# Tuning a minibinder against a TIM barrel protein

The starting design is a helical minibinder of 63 residues. It rests its N-terminal loop, first helix and third helix against a xylose isomerase-like TIM barrel domain-containing protein from Bacillota.

Target sequence: MTCKFGMPTLIEKDTILDNVILCNELELDFVELNMNLPYCMPDKNNPEKMLKLMEEYNINFTLHFPEEIDFGCFYDEIRHANILLFNNMAIWASKFRVEKINIHLNPGIYFTLPEEKVFVYDRHREIFIEKFIDSMIKIIDIAKPLGIKVCVENMKVHDFMEEAFRKMASIDDLYFTWDVGHDAMSNYKMKEIYLKNPHKVSHMHLHDYNGNSDHQILFEGIIPIKERIKFAEENNLTVVIETKTEEALRKSIKRL

Starting binder: NVQQISRSEIRRMTREEREENMEKLAQQARDYLREYLATGDRGALRQVRYALGQIGLLAAVKD

In silico complex, binder last:
Amino acid sequence: MTCKFGMPTLIEKDTILDNVILCNELELDFVELNMNLPYCMPDKNNPEKMLKLMEEYNINFTLHFPEEIDFGCFYDEIRHANILLFNNMAIWASKFRVEKINIHLNPGIYFTLPEEKVFVYDRHREIFIEKFIDSMIKIIDIAKPLGIKVCVENMKVHDFMEEAFRKMASIDDLYFTWDVGHDAMSNYKMKEIYLKNPHKVSHMHLHDYNGNSDHQILFEGIIPIKERIKFAEENNLTVVIETKTEEALRKSIKRL
Amino acid sequence: NVQQISRSEIRRMTREEREENMEKLAQQARDYLREYLATGDRGALRQVRYALGQIGLLAAVKD
């Protein structure tokens, strides 16, 4: 069994081409487009341009949906606009054979009270989960005919978010991105869910955690990186080496 | 579609495995070229180029 390794588009770069050149130099298999970066936006990157990069460098792309887009938003006008954005972006991505779109489960806003943080989505957990799952069903209906897997990434996982992930594990055609650094910051709350449901895990964000910060260079922290890679190989995952700079990426790849 | 073989898999292949994959990719490239010549489908032509690129990666491995 094997997996594919990729890199994210880096904020220190100016174009998708710059990232593809680095991806090829590092002998990686794909680039995950960070759609928060203006140079990645669809209006600057028609599908023909993307297809030419794939054929010239023998790389593929995955897509990281804009991080601030909230599919659990309580205001249906906003939530439905977010689904429309997903529709338009998925159609664009399908034209250059993107097969996976990564999205976040966002924790929403919180209030800092004298003794605790109170997340609005935790306080109103039933509404949040219902809205988010409704959104997931709708985006799966968009993505599946296009040949695209929707992969929901764990962030720093609070209990209400863990409940959402447990419910999502039973949804056909919905997949997960195991972010191993975020998971480590949450005492590996997601590990149990993913090990029990390995067929639901399609994508991995791989970085290390030093007990204080994630996105560390691989093997410089406390995450059992070799075990995470073994899981990815056994399940044919796409794995993004998610360090934030070119230098950290190079150092991490050397240690693989 | 022509399936991507990961770089790590290519590096772990034996010489015989690489040669077998190059033969398979060459046949796929020929099949897509025939499709392009029959239909004008530029998507098929792109598959030819992708397959040839994969052959190049396999062939570049130093024994």

The binder's loop lies along target Lys4 and Asp29 and reaches Arg97. Its first helix forms salt bridges with target Glu27 and Glu233, while its third covers the target surface from Glu48 to Asn60. All structures and mutation effects here are inferred from computed models of the interface, and none is measured.

## The rim around target Lys4 and Asn58

Binder Ser6, in the loop, rests against target Lys4. Is Ser6→Lys an upgrade?

No, it is predicted to be a steep downgrade. The variant has no reliable docked position, so the cause is uncertain, but a long, positive side chain beside the target's lysine may bring crowding and repulsion.

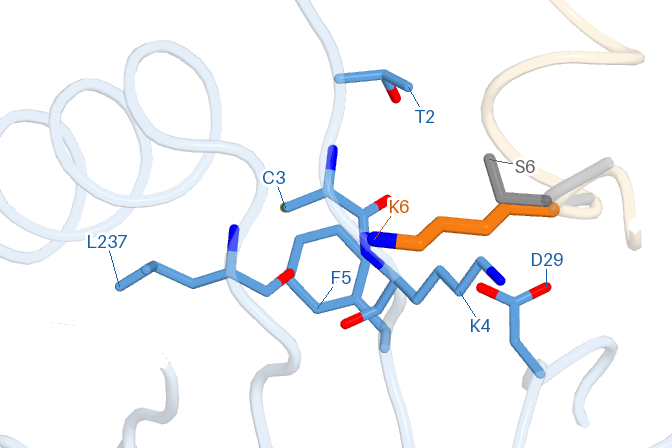
Ser6→Lys laid onto the earlier pose near target Lys4 and Asp29, with the old side chain gray, the new one orange and target residues blue. Each close-up shows one of several predicted models, with close polar atoms joined by dashes; the text counts only contacts that most of the models share.

Binder Gln54, on the third helix, only grazes target Asn58. Does Gln54→His reduce affinity?

Yes, predicted affinity drops sharply, and the binder cannot be placed with confidence. So faint an original contact does little to explain the loss, though a rigid ring may fit less easily than a flexible amide.

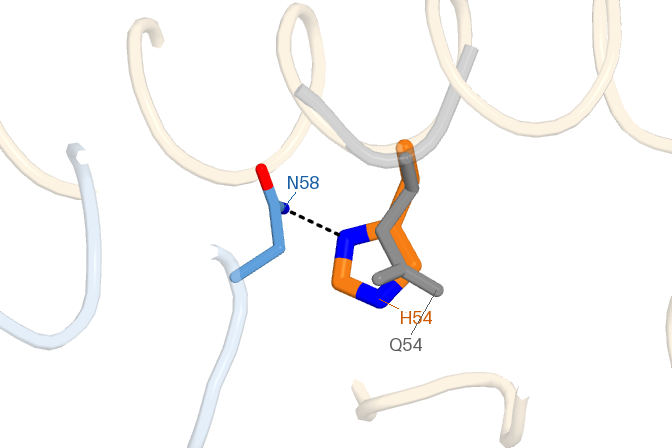
Gln54→His beside target Asn58.

Binder Gln4, in the loop, lies against target Lys4 and Asp29, hydrogen bonding to Lys4 and to the backbone of Asp29 and Asn58. Should we worry that Gln4→Tyr might wreck binding?

Yes, binding is predicted to worsen greatly. No convincing complex forms, perhaps because a bulky ring cannot reproduce the slim amide's bonds to the target backbone.

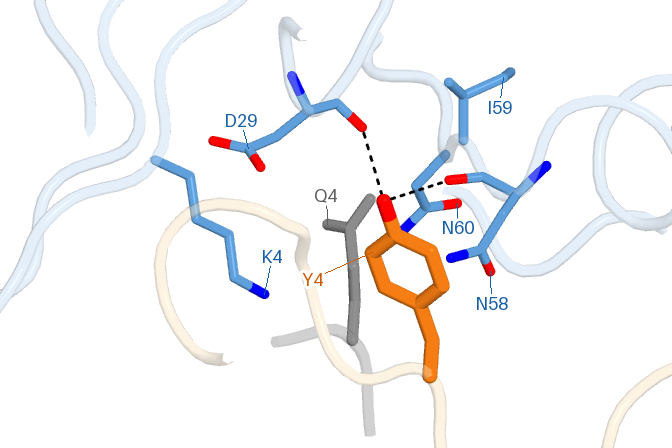
Gln4→Tyr near target Lys4, Asp29 and Asn58.

Binder Arg7, on the first helix, leans on target Glu27 and, like binder Gln4, bonds to the target backbone, in its case at Leu28, Tyr57 and Asn58. Is the Gln4→Asp + Arg7→Met variant worse at binding than the running best, still the starting design?

Yes, far worse in the prediction, with no dependable pose. Disrupting those hydrogen bonds is a plausible cause, but the blame cannot be divided between the mutations.

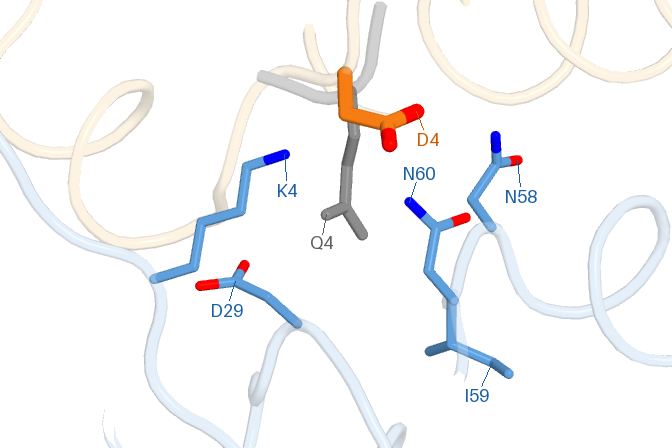
Gln4→Asp laid onto the earlier pose near target Lys4, Asp29 and Asn58.

## The first helix

Binder Ser8 makes only glancing contact with target Thr2 and Cys3. True or false: compared with the running best, Ser8→Arg changes binding very little.

False; predicted binding improves, and this variant becomes the running best. Arg8 lies against target Phe5 and forms a salt bridge with Glu233, so its length and charge probably let it use a surface beyond serine's reach. Elsewhere, binder Arg46 gains a salt bridge to target Glu55 and binder Gln54 a hydrogen bond to target Asn58, while binder Arg7 releases that residue's backbone.

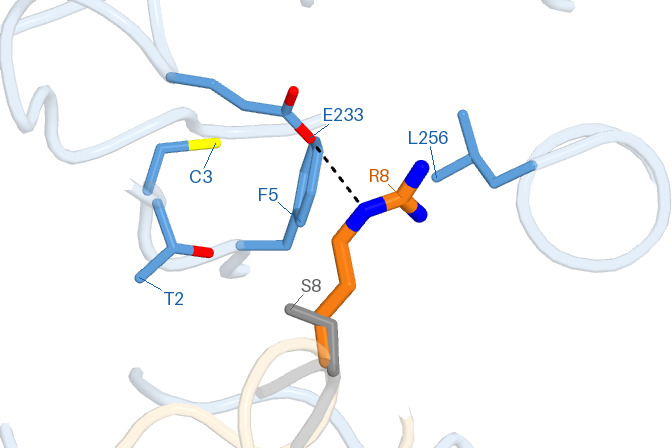
Ser8→Arg among target Thr2, Cys3, Phe5 and Glu233.

Binder Arg7 now hydrogen bonds to target Asn24 and the Tyr57 backbone, while binder Arg8 engages target Phe5 and Glu233. Is Arg7→Met + Arg8→Met an upgrade?

No, the prediction is a major downgrade, and no trustworthy placement emerges. Methionine keeps much of arginine's length but lacks its charged, hydrogen-donating tip, which suggests that at least one of these positions needs that tip.

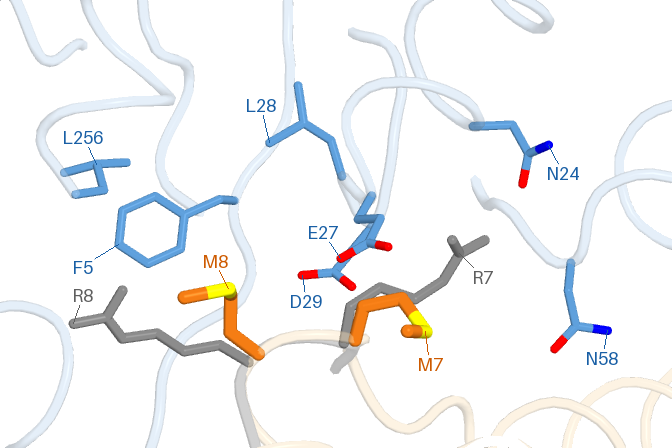
Arg7→Met + Arg8→Met laid onto the earlier pose near target Phe5, Asn24 and Glu27.

## Around target Arg97 and Met54

On the third helix, binder Arg46 touches target Leu51 and pairs with Glu48 and Glu55, while binder Gln47 just brushes target Arg97. Does Arg46→His + Gln47→Asp reduce affinity?

No, it raises predicted affinity substantially, and both mutations join Arg8 in the running best. His46 nestles against target Leu51, Met54, Glu55 and Arg97 and hydrogen bonds to Glu55. Asp47 forms a salt bridge with target Arg97, which also gains a hydrogen bond to the backbone of binder Gly43, although binder Ser6 slips off target Lys4. Compact packing and complementary charge may both help, but this trial cannot separate them.

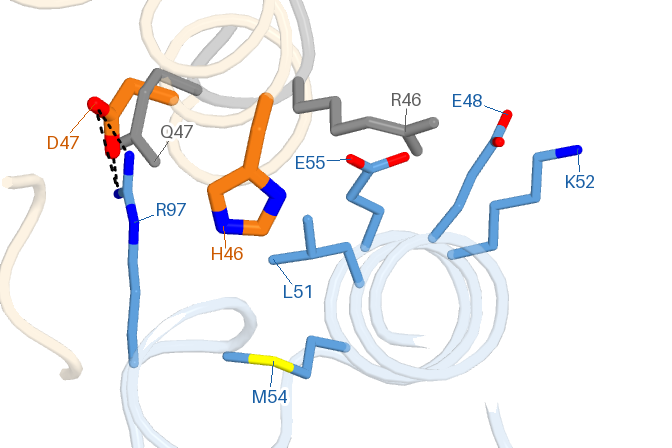
Arg46→His + Gln47→Asp facing target Leu51, Met54, Glu55 and Arg97.

Binder Arg12, on the first helix, forms a salt bridge with target Glu233, as binder Asp47 does with target Arg97. Is there reason to fear that Arg12→Asn + Asp47→Arg will spoil binding?

Yes, binding is expected to worsen. Asn12 finds no lasting partner, and Arg47 puts a positive charge near target Arg97, which loses its hydrogen bonds to binder Asn1 and Gly43. Lost salt bridges and repulsion probably contribute, in unknown shares.

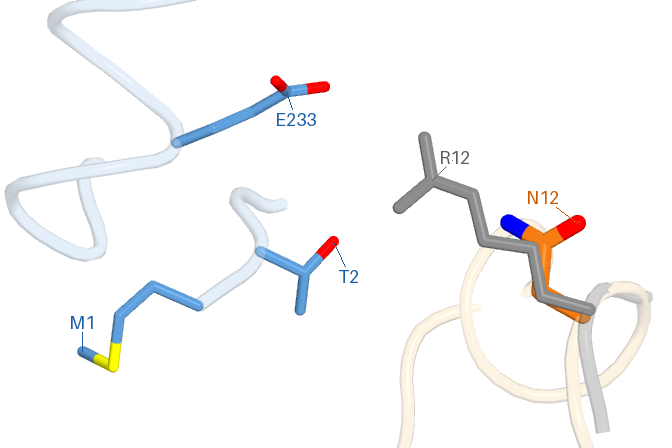
Arg12→Asn near target Thr2 and Glu233.

Binder Asn1, at the tip of the loop, touches target Arg97 and hydrogen bonds to it. Is the Asn1→Met variant worse at binding than the running best?

No, it is predicted to be better, and the mutation is carried forward. Binder Met1 gives up the hydrogen bond but lies against both target Arg97 and Glu99. Its flexible, nonpolar chain may suit the hydrocarbon stems of these charged residues.

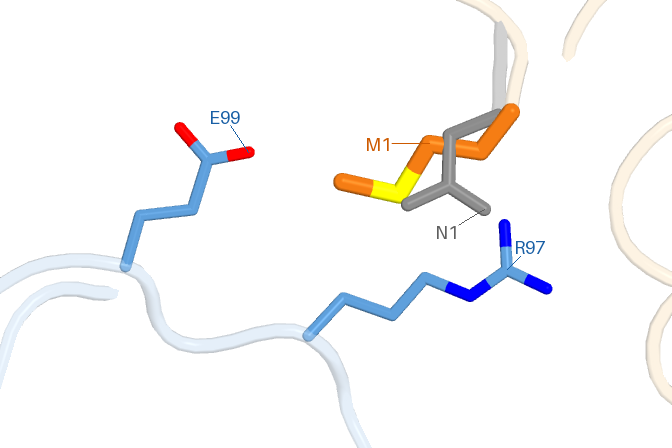
Asn1→Met beside target Arg97 and Glu99.

Binder Met1 now spans target Arg97 and Glu99. True or false: Met1→Arg makes little difference to binding.

False; modelled binding deteriorates badly. The binder adopts a different pose, in which Arg1 has no consistent contact with the target. Repulsion from target Arg97 may outweigh any attraction to Glu99.

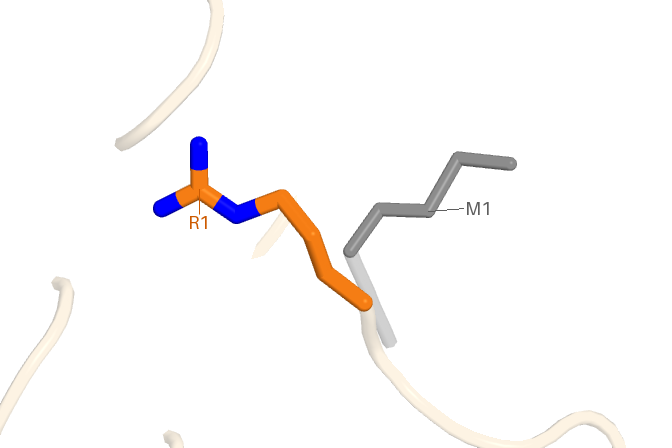
Met1→Arg, with the old binder laid onto the new pose and no target residue near enough to draw.

Binder Tyr50, on the third helix, presses against target Met54 and Asn58 and hydrogen bonds to Asn60. Is Tyr50→Phe an upgrade?

No, the prediction is more of a sidegrade, so Tyr50 stays. Phe50 keeps the packing and a backbone hydrogen bond to target Asn58. Its link to target Asn60 disappears, but binder Gln4 gains one there, so the hydroxyl appears dispensable.

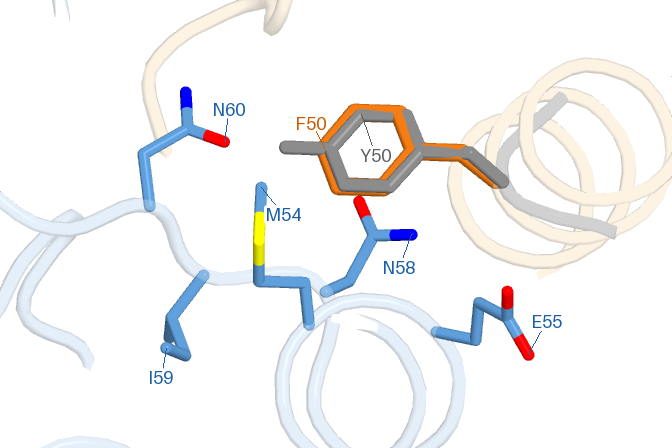
Tyr50→Phe against target Met54, Asn58 and Asn60.

Binder Asp47 pairs its charge with target Arg97. Does Asp47→Pro lower affinity?

Yes, computed affinity falls a long way. Pro47 holds no stable contact, binder Gly43 loses its bond to target Arg97, and binder His46 leaves target Met54. Proline removes the charge and also tends to distort helices, so the loss may reflect more than the salt bridge.

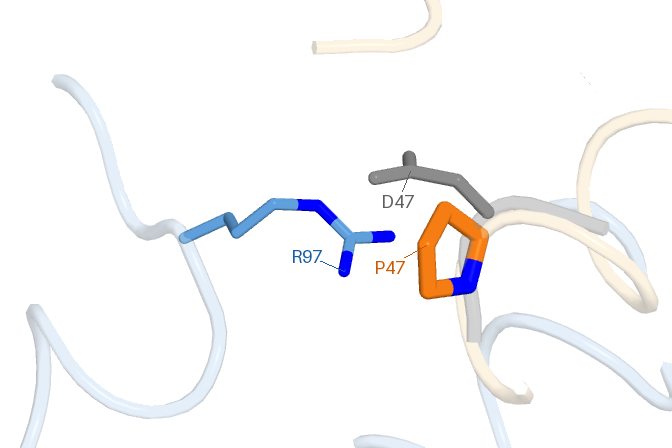
Asp47→Pro beside target Arg97.

## The target's N-terminus and Asp29 loop

Binder Glu9, on the first helix, now only skims target Thr2. Should we worry about what Glu9→Met does to binding?

Yes, binding is predicted to become much weaker. Met9 settles onto target Thr2, yet on the third helix binder Gly43 lets go of target Arg97 and binder His46 of target Met54. The local contacts do not explain this result; the glutamate may help indirectly, through the binder's shape or charge balance.

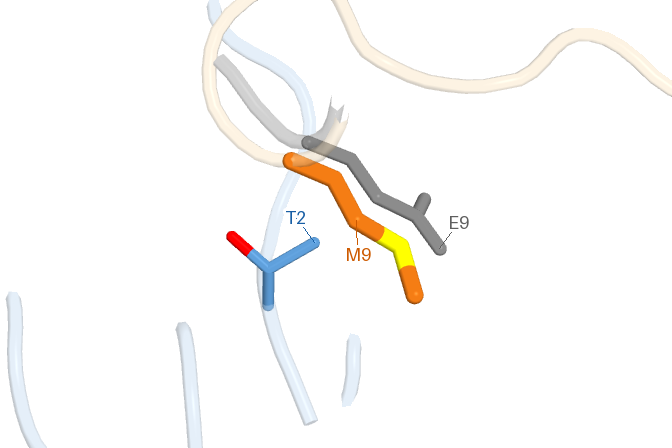
Glu9→Met beside target Thr2.

Binder Gln4 still bonds to the backbone of target Asp29 and Asn58, whereas binder Asn21, on the second helix, has no regular target contact. Does the Gln4→Met + Asn21→Gln variant bind worse than the running best?

Yes, it is modelled as far worse. Met4 touches target Lys4, Asp29, Ile59 and Asn60 but makes no hydrogen bonds, and Gln21 remains unengaged. Position 4 is the likelier cause, in line with the tyrosine trial, though an effect of Gln21 cannot be excluded.

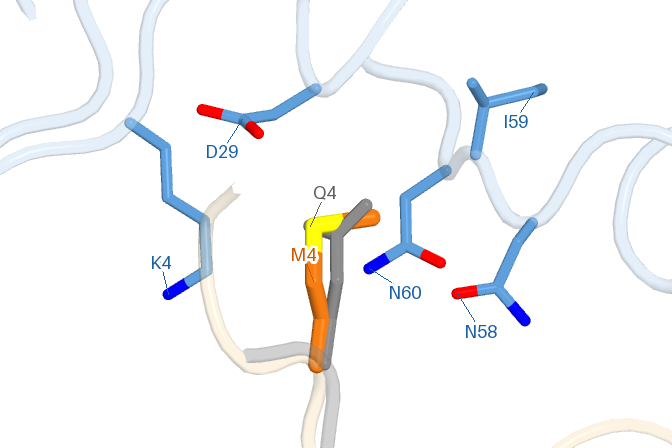
Gln4→Met among target Lys4, Asp29, Ile59 and Asn60.

Binder Arg7 lies along target Glu27 and hydrogen bonds to Asn24 and the Tyr57 backbone. True or false: Arg7→Tyr leaves binding nearly unchanged.

False; predicted binding deteriorates severely. Tyr7 contacts target Glu27 and Leu28 and keeps its own backbone bond to Asp29, but the bonds to Asn24 and Tyr57 vanish. Binder Tyr50 also loses its backbone bond to target Asn58. Packing apparently cannot stand in for arginine's hydrogen bond donors.

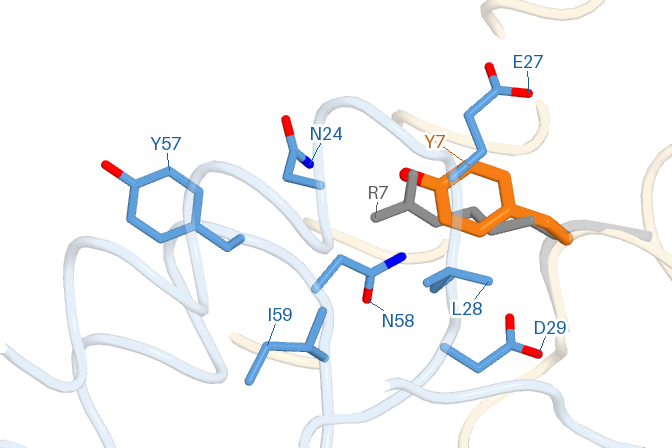
Arg7→Tyr near target Asn24, Glu27, Leu28 and Tyr57.

## The whole interface

The best design overall carries Asn1→Met + Ser8→Arg + Arg46→His + Gln47→Asp. It has a confidently modelled interface and is predicted to bind far better than the start.

Its sequence: MVQQISRREIRRMTREEREENMEKLAQQARDYLREYLATGDRGALHDVRYALGQIGLLAAVKD

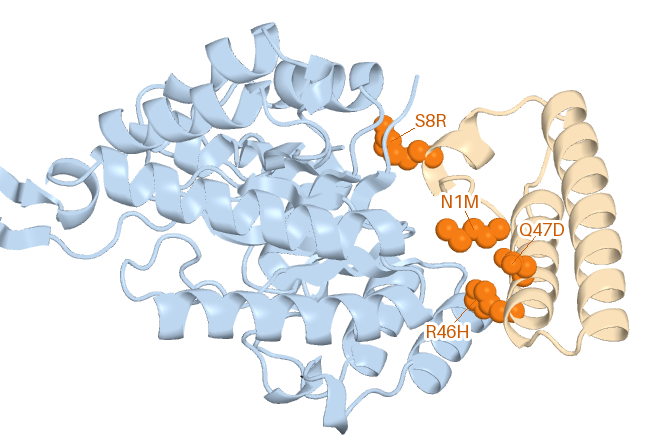
The final complex, with the target pale blue, the binder pale orange and side chains that differ from the start as orange spheres.

The predictions favor a binder that hydrogen bonds to the target's loop backbone through Gln4 and Arg7. On the first helix, they favor long, positive side chains: Arg11 and Arg12 pair with target Glu27 and Glu233, and Arg8 reaches target Phe5, although its salt bridge is absent from the final model.

Around target Arg97, they favor nonpolar Met1 on the binder and compact His46 together with acidic Asp47. Nearby, binder Arg49 pairs with target Glu55, and either tyrosine or phenylalanine serves at binder position 50.

They disfavor positive charge facing target Lys4 or Arg97, proline at binder position 47, and trading hydrogen bonds for bulk at positions 4 and 7. They also favor keeping binder Glu9 and Gln54, where light contact with the target does not make substitution safe.